The target is a Kaistia protein annotated as an ABC transporter ATP-binding protein, possibly a single domain of it. The site consists of two helical stretches and a short loop, and the binder is a nanobody.

Target sequence: MGATASADRDSLPEVTSETGGRLSVVTRPSAEGFNPLDLMAASLSSCIVLSVQIAARGEGWLDQIDRVNVRVIPEKADEAPSRVARFVTTVTIDGPLDAAKKAQLIEAAETICTVSNTLRAGAEIEAG

Starting nanobody: QVQLVESGGGLVQPGGSLRLSCAASGSISNFFTTGWYRQAPGEQRESVASMGMLGSTRYADSVKGRFTISRDNAKNTVALQMNSLKPEDTAVYYCHALDLSPFSEKNYWGQGTQVTVSS

Co-folded model of the target and the binder:
Amino acid sequence: MGATASADRDSLPEVTSETGGRLSVVTRPSAEGFNPLDLMAASLSSCIVLSVQIAARGEGWLDQIDRVNVRVIPEKADEAPSRVARFVTTVTIDGPLDAAKKAQLIEAAETICTVSNTLRAGAEIEAG
Amino acid sequence: QVQLVESGGGLVQPGGSLRLSCAASGSISNFFTTGWYRQAPGEQRESVASMGMLGSTRYADSVKGRFTISRDNAKNTVALQMNSLKPEDTAVYYCHALDLSPFSEKNYWGQGTQVTVSS
């Protein structure tokens, strides 16, 4: 688990995960591809998907879910330091599962998602 | 670490009832399932009843209608009410909890409590 980003002096970063994943990074919000804030949104959205699936498996409801859809939009703070002030999330669950149970899963996912919990609590950043 | 401690086992006649209780120590607010397994001599451990984080229940076919799982979140306890007991229910009963996350899976087991159904 982990990732390394590197770039030559004037190049955009290339990222490799410890398990062999690869992606390229862009700099501008409007550029096609993933900028670092898109990567934060990708991390949060994918973690919420997994958390819904995990909660559904724990209830025995997984077979009643066809698809989990999560959209995450980061909103930057207006003041220093440069940071994301808020993440706006939209979560929907397709499938025959009852609407009330879908709502329960979404709520449960918010409490078990490691990325969400980390963002809410703040984490230390320590130089190695 | 979560520790699970069972109580309520014992000897009972066929047709009788027992209530097992499992007390959890530490923080269990994030358990995805809790439940009960049993193992008879010479047999594999099998699931008896389980409850999801949101309260859904599942039962082995052999115990449906006779056993009821319940949970008290304020006391961190899970109980198994066993009615209409049969000799076939004789086993060691284990409390089980599953902590499941996108990045890890941890199973917690109690030490077990003996249930014997015999004349």

Numbering is sequential along each chain and follows no antibody scheme. On the target, the site's helical residues lie between Cys47 and Glu59 and between Gln104 and Thr114, with Gly60 and Trp61 in the loop. All structures and binding outcomes here are computed predictions, not measurements.

## Step 1: position 32

Introducing tyrosine in place of Phe32, in the binder's CDR1, raises its predicted affinity. Phenylalanine rests against target Ile54 and Ile112, whereas tyrosine lies along Ile54, Arg57 and Gly58, where a more polar ring may be better suited. Binder Met53 gains contact with target Ala108 and Ile112, binder Pro102 reaches target Cys47, and binder Thr33 leaves target Gly58. This variant becomes the working design.

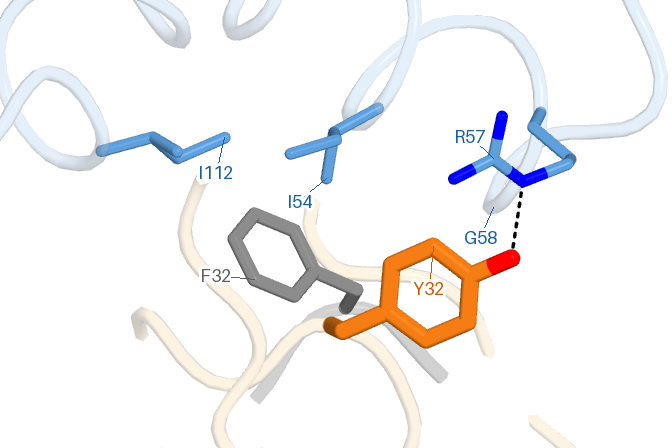
Tyrosine (orange) in place of binder Phe32 (gray), with target Ile54, Arg57, Gly58 and Ile112 (blue). The close-ups each come from a single predicted structure, whose polar contacts are dashed; the text goes by what most predictions agree on, which may be fewer bonds.

## Step 2: position 103

Valine in place of CDR3 Phe103 versus the working design: the predicted advantage goes to the variant. The ring touches target Cys47, Thr114 and Val115, while valine keeps only Thr114. Elsewhere, binder Leu54 reaches target Leu105 and binder Arg58 hydrogen-bonds to the target's Gly58 backbone, so the smaller side chain may let CDR2 settle better. Val103 is kept.

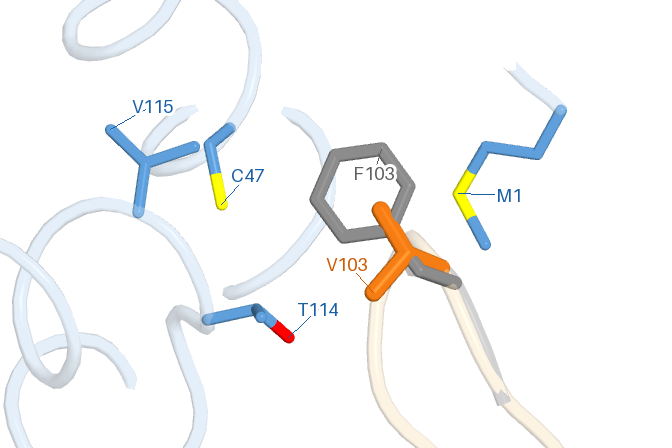
Valine in place of binder Phe103, with target Cys47, Thr114 and Val115.

## Step 3: position 32

The form with phenylalanine back in place of Tyr32 is predicted to perform worse than the working design. Both rings meet target Ile54, Arg57 and Gly58, so local contacts do not explain the hydroxyl's value. The only loss is in CDR2, between binder Leu54 and target Leu105. Tyr32 stays.

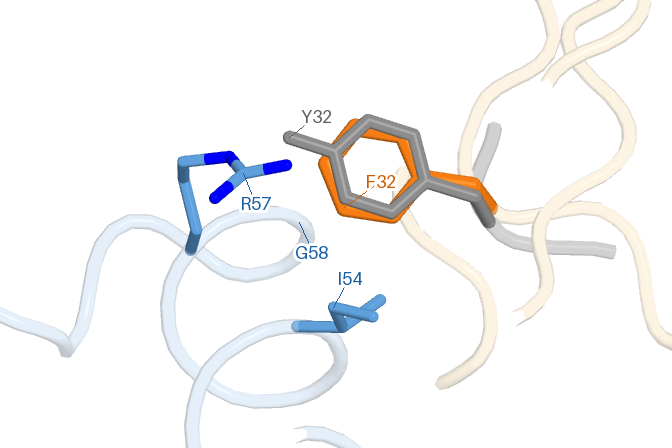
Phenylalanine in place of binder Tyr32, with target Ile54, Arg57 and Gly58.

## Step 4: positions 32 and 52

Introducing lysine in place of Tyr32 and arginine in place of CDR2 Gly52 sharply lowers predicted affinity. Beforehand, the tyrosine lies along the target helix and the glycine just grazes target Gly58 and Glu59. The variant cannot be placed reliably, so its contacts are unknown. Losing the ring or crowding position 52 could each be responsible, and neither substitution is kept.

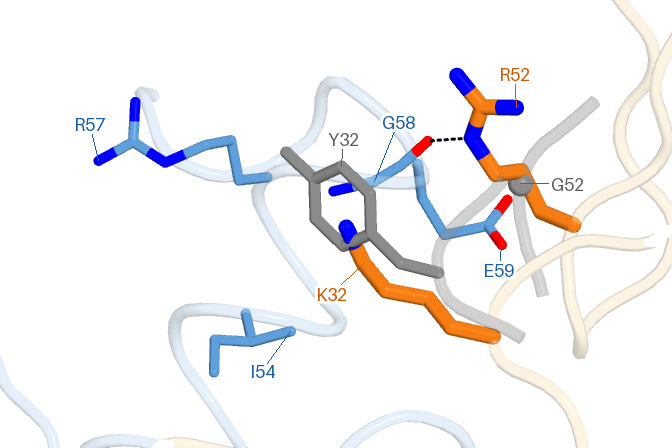
Lysine in place of binder Tyr32 and arginine in place of Gly52, with target Ile54, Arg57, Gly58 and Glu59.

## Step 5: position 101

Threonine in place of CDR3 Ser101 versus the working design: modelled binding favors the variant. Serine hydrogen-bonds to target Thr114, while threonine only brushes Ile54, Ile112 and Thr114. The contacts do not explain the gain, though a branched side chain might help shape the loop. Thr101 is carried forward.

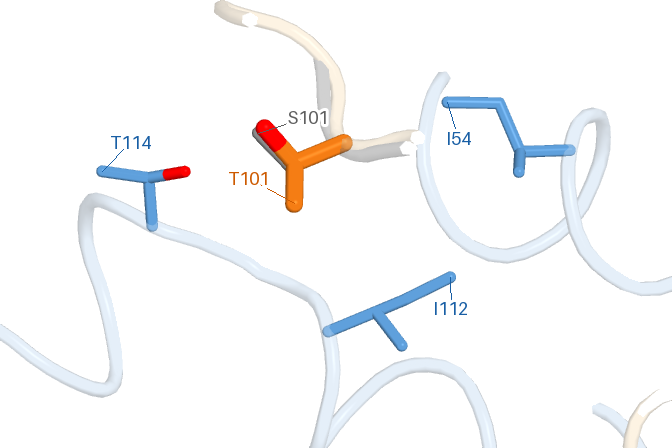
Threonine in place of binder Ser101, with target Ile54, Ile112 and Thr114.

## Step 6: position 56

The form with threonine in place of CDR2 Ser56 is predicted to perform on a par with the working design. Threonine loses the hydrogen bond to the backbone of target Glu59 but retains serine's other bonding and packing with that residue. The shared hydroxyl probably makes the exchange tolerable. Ser56 stays.

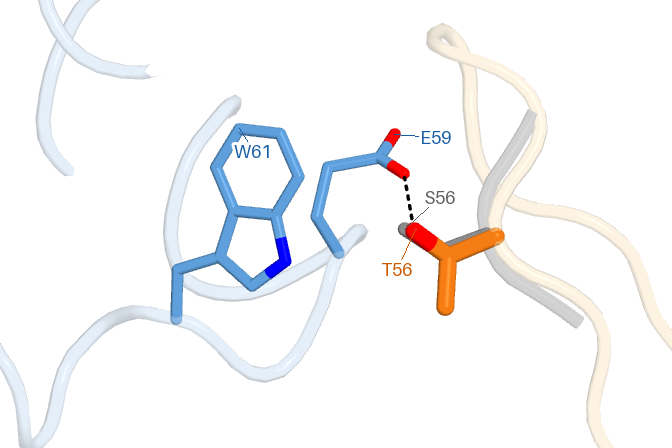
Threonine in place of binder Ser56, with target Glu59 and Trp61.

## Step 7: position 100

Introducing proline in place of CDR3 Leu100 lowers computed affinity. Leucine covers target Ile54, but proline meets Ile112 instead, and binder Tyr32 loses its hold on target Ile54, Arg57 and Gly58. New contacts from binder Phe31 to target Thr111 and binder Arg58 to target Gly60 apparently cannot make up for uncovering that helix. Leu100 stays.

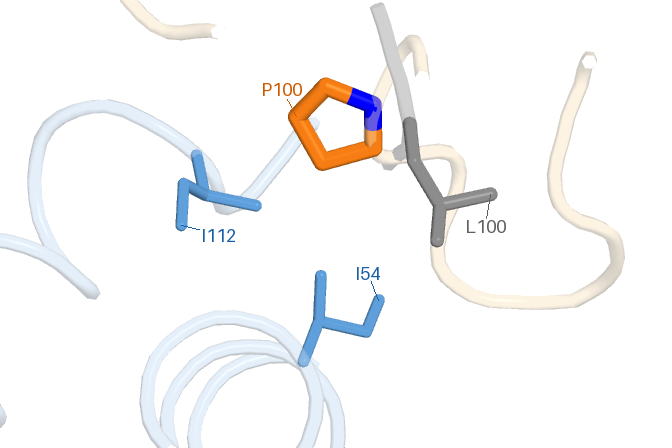
Proline in place of binder Leu100, with target Ile54 and Ile112.

## Step 8: position 52

Alanine in place of Gly52 versus the working design: the variant has the predicted advantage. Where glycine hardly reaches target Gly58 and Glu59, alanine sits against both, suggesting that its methyl fills a small gap. Binder Thr101 gains a hydrogen bond to target Thr114, while binder Tyr32 parts from target Arg57. Ala52 is kept.

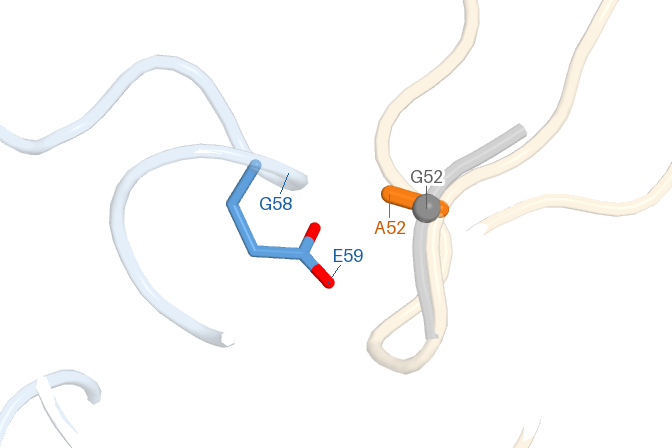
Alanine in place of binder Gly52, with target Gly58 and Glu59.

## Step 9: position 32

With histidine in place of Tyr32, the binder is expected to perform about as well as the working design. Histidine preserves the ring contacts with target Ile54 and Gly58 and adds a hydrogen bond to the Ile54 backbone. Losses elsewhere may offset this: binder Met53 leaves target Ala108, and binder Thr101 no longer bonds to target Thr114. Tyr32 stays.

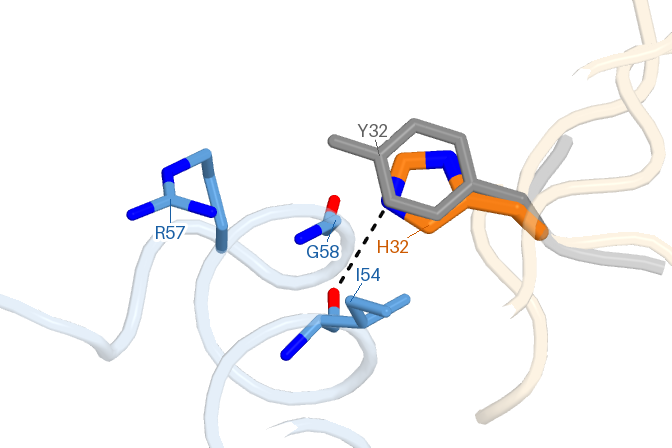
Histidine in place of binder Tyr32, with target Ile54, Arg57 and Gly58.

## Step 10: position 52

Introducing valine in place of Ala52 greatly lowers predicted affinity. Valine still touches target Gly58 and Glu59, and binder Tyr32 gains a hydrogen bond to the Gly58 backbone. However, the backbones of binder Met53 and Ser56 lose their bonds to Glu59, and Ser56 also releases that residue's backbone. The extra bulk seems to pry CDR2 away, and Ala52 stays.

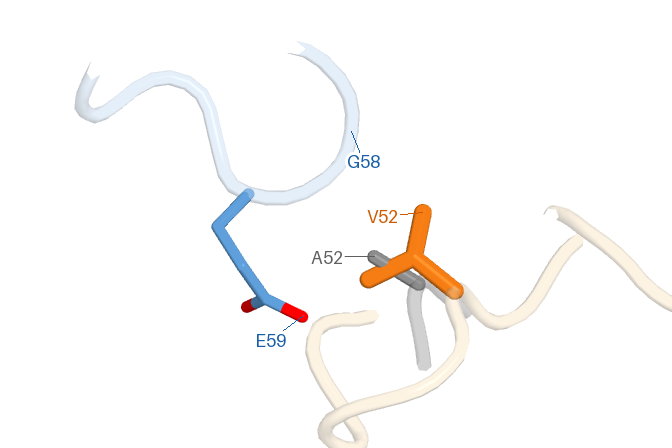
Valine in place of binder Ala52, with target Gly58 and Glu59.

## Step 11: positions 99 and 100

Leucine in place of Asp99 and valine in place of Leu100, both in CDR3, versus the working design: predicted binding favors the variant. Position 99 has no lasting target contact in either form, and valine keeps the hydrophobic contact with target Ile54. Binder Tyr32 regains target Arg57, while binder Thr101 loses its bond to target Thr114. Neither substitution can be credited alone, and both are carried forward.

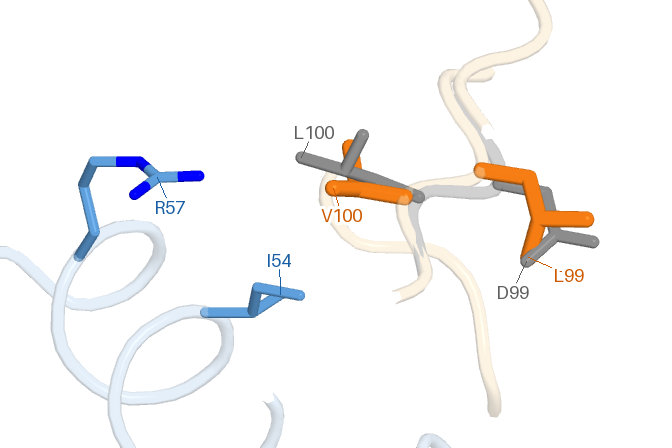
Leucine in place of binder Asp99 and valine in place of Leu100, with target Ile54 and Arg57.

## Step 12: positions 54 and 102

The form with phenylalanine in place of CDR2 Leu54 and valine in place of CDR3 Pro102 is predicted to perform worse than the working design. Phenylalanine keeps target Glu59 and Gln104 but trades Trp61 and Leu105 for Ala108. Valine keeps target Cys47 and Leu50 but trades Ile54 for Ser51 and Ile112, bonding backbone to backbone with the latter.

Binder Tyr32 gains hydrogen bonds to the target backbone at Ile54 and Gly58 but leaves Arg57, while binder Ala52 and Met53 lose target Gly58 and Ile112, respectively. Lost packing may outweigh the new bonds, though the substitutions' effects cannot be separated. Both are dropped.

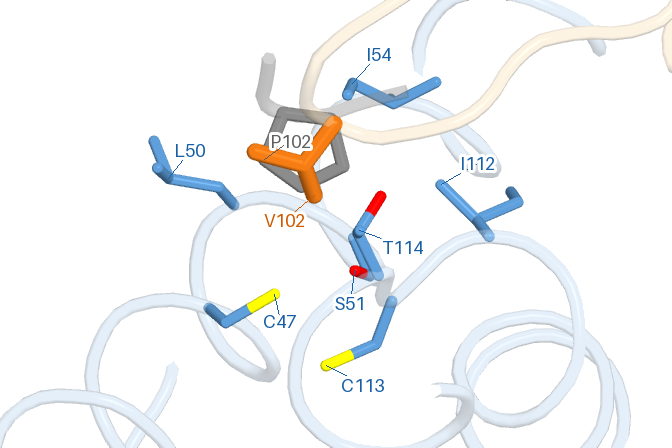
Valine in place of binder Pro102, with target Cys47, Leu50, Ser51, Ile54 and Ile112.

## Step 13: position 56

Introducing threonine in place of Ser56 into the current working design leaves predicted affinity about the same. Again the bond to the backbone of target Glu59 goes while the other Glu59 interactions persist. Binder Ala52 also slips from target Gly58, at no evident cost. Ser56 stays.

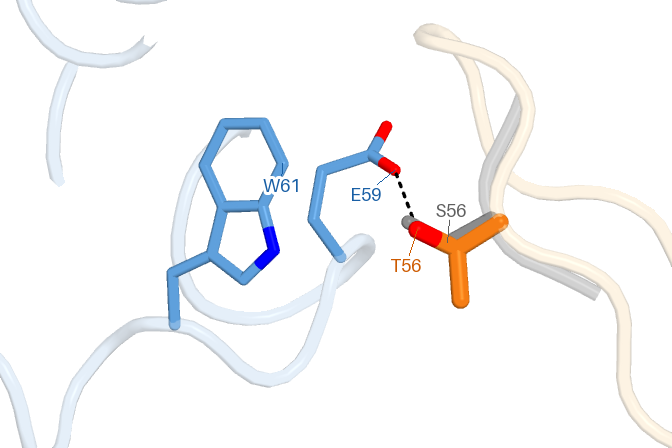
Threonine in place of binder Ser56, with target Glu59 and Trp61.

## Step 14: position 30

Lysine in place of CDR1 Asn30 versus the working design: a tie in computed binding. Either side chain only skims target Thr111, so the added length and charge probably have little to engage. Asn30 stays.

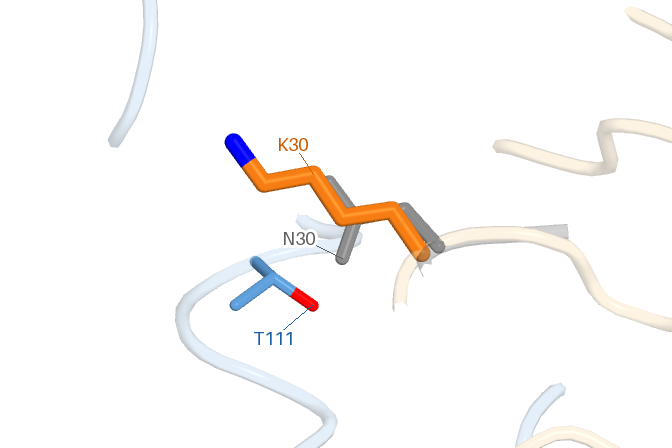
Lysine in place of binder Asn30, with target Thr111.

## Step 15: positions 52 and 56

The form with arginine in place of Ala52 and lysine in place of Ser56 is predicted to perform far worse than the working design. Arginine lies against target Glu59 and hydrogen-bonds to the Gly58 and Glu59 backbone, but lysine gives up all of serine's bonds to Glu59. Binder Met53 and Arg58 lose their bonds to target Glu59 and Gly58, respectively, and binder Tyr32 leaves target Arg57. Positive charge near the glutamate appears to be no substitute for a close fit. Neither substitution is kept.

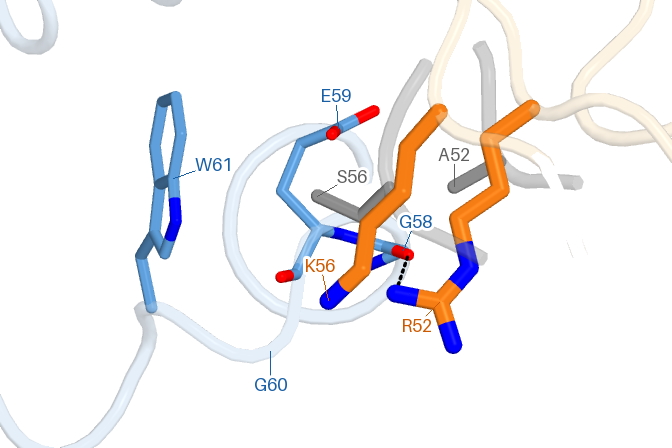
Arginine in place of binder Ala52 and lysine in place of Ser56, with target Gly58, Glu59, Gly60 and Trp61.

## Step 16: positions 30 and 56

Introducing lysine in place of Asn30 together with threonine in place of Ser56 keeps predicted affinity roughly level. The faint touch between position 30 and target Thr111 fades. Threonine holds target Glu59 without the bond to its backbone, and binder Ala52 loses target Gly58. The pair behaves much as each substitution does alone, and neither is adopted.

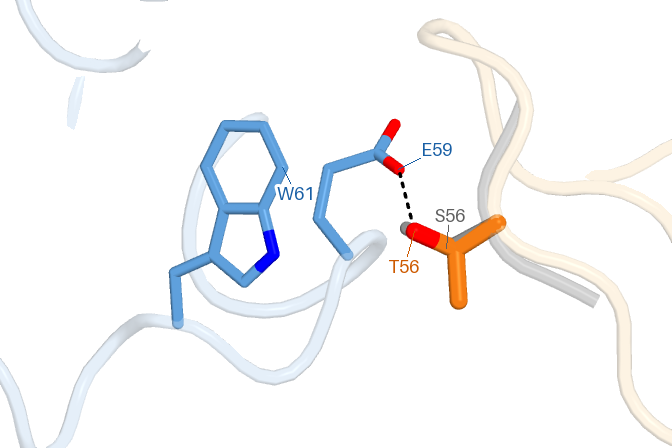
Threonine in place of binder Ser56, with target Glu59 and Trp61.

## Step 17: position 52

Valine in place of Ala52 versus the working design, which now carries Leu99 and Val100: a large predicted advantage to the working design. Like alanine, valine meets target Gly58 and Glu59, but the backbones of binder Met53 and Ser56 again release Glu59, and binder Tyr32 loses target Arg57. The repeat supports the inference that space here is tight. Ala52 stays.

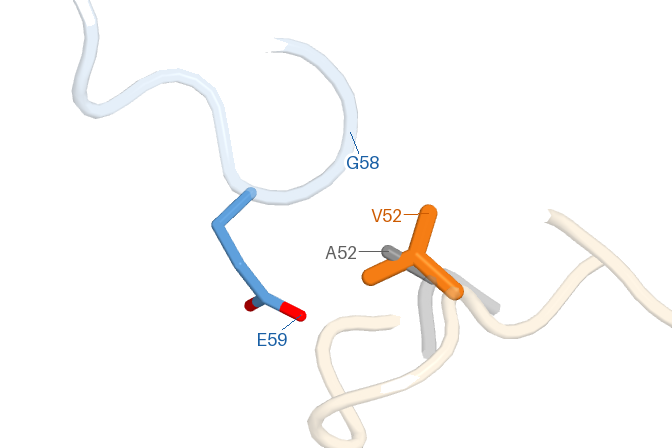
Valine in place of binder Ala52, with target Gly58 and Glu59.

## The resulting design

The best design overall is the one from step 11, predicted to bind far better than the start and with a confidently modelled interface. Its substituted residues are Tyr32, Ala52, Leu99, Val100, Thr101 and Val103.

Final nanobody: QVQLVESGGGLVQPGGSLRLSCAASGSISNFYTTGWYRQAPGEQRESVASMAMLGSTRYADSVKGRFTISRDNAKNTVALQMNSLKPEDTAVYYCHALLVTPVSEKNYWGQGTQVTVSS

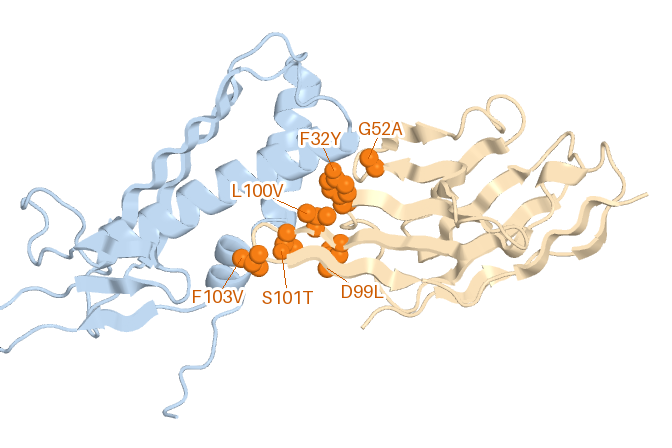
The final complex, with the target in pale blue, the binder in pale orange and side chains that differ from the start as orange spheres.

## What the target wants

The predictions favor a CDR2 fitted closely around target Glu59, hydrogen-bonded through the backbones of binder Met53, Leu54 and Ser56. Alanine is the best residue tried at binder position 52, and position 56 accepts either serine or threonine, both small and hydroxyl-bearing. Hydrophobic Met53 and Leu54 reach across to the second target helix, while binder Arg58 bonds to the target's Gly58 backbone.

Around target Ile54, the predictions favor a ring with a polar group, tyrosine or histidine, at binder position 32, along with nonpolar Val100 and Pro102. Val100 is tested only together with Leu99. Near target Thr114, compact branched residues do well: threonine at binder position 101 and valine at 103. Position 30 appears indifferent between asparagine and lysine.

The main thing to avoid is bulk beyond alanine at position 52. Proline at 100 and the pairing of Phe54 with Val102 are also disfavored, while lysine at 32 or 56 is seen only alongside Arg52 and cannot be judged alone. In these models, preserving the hydrogen bonds to target Glu59 and the cover over target Ile54 seems to matter more than adding contacts.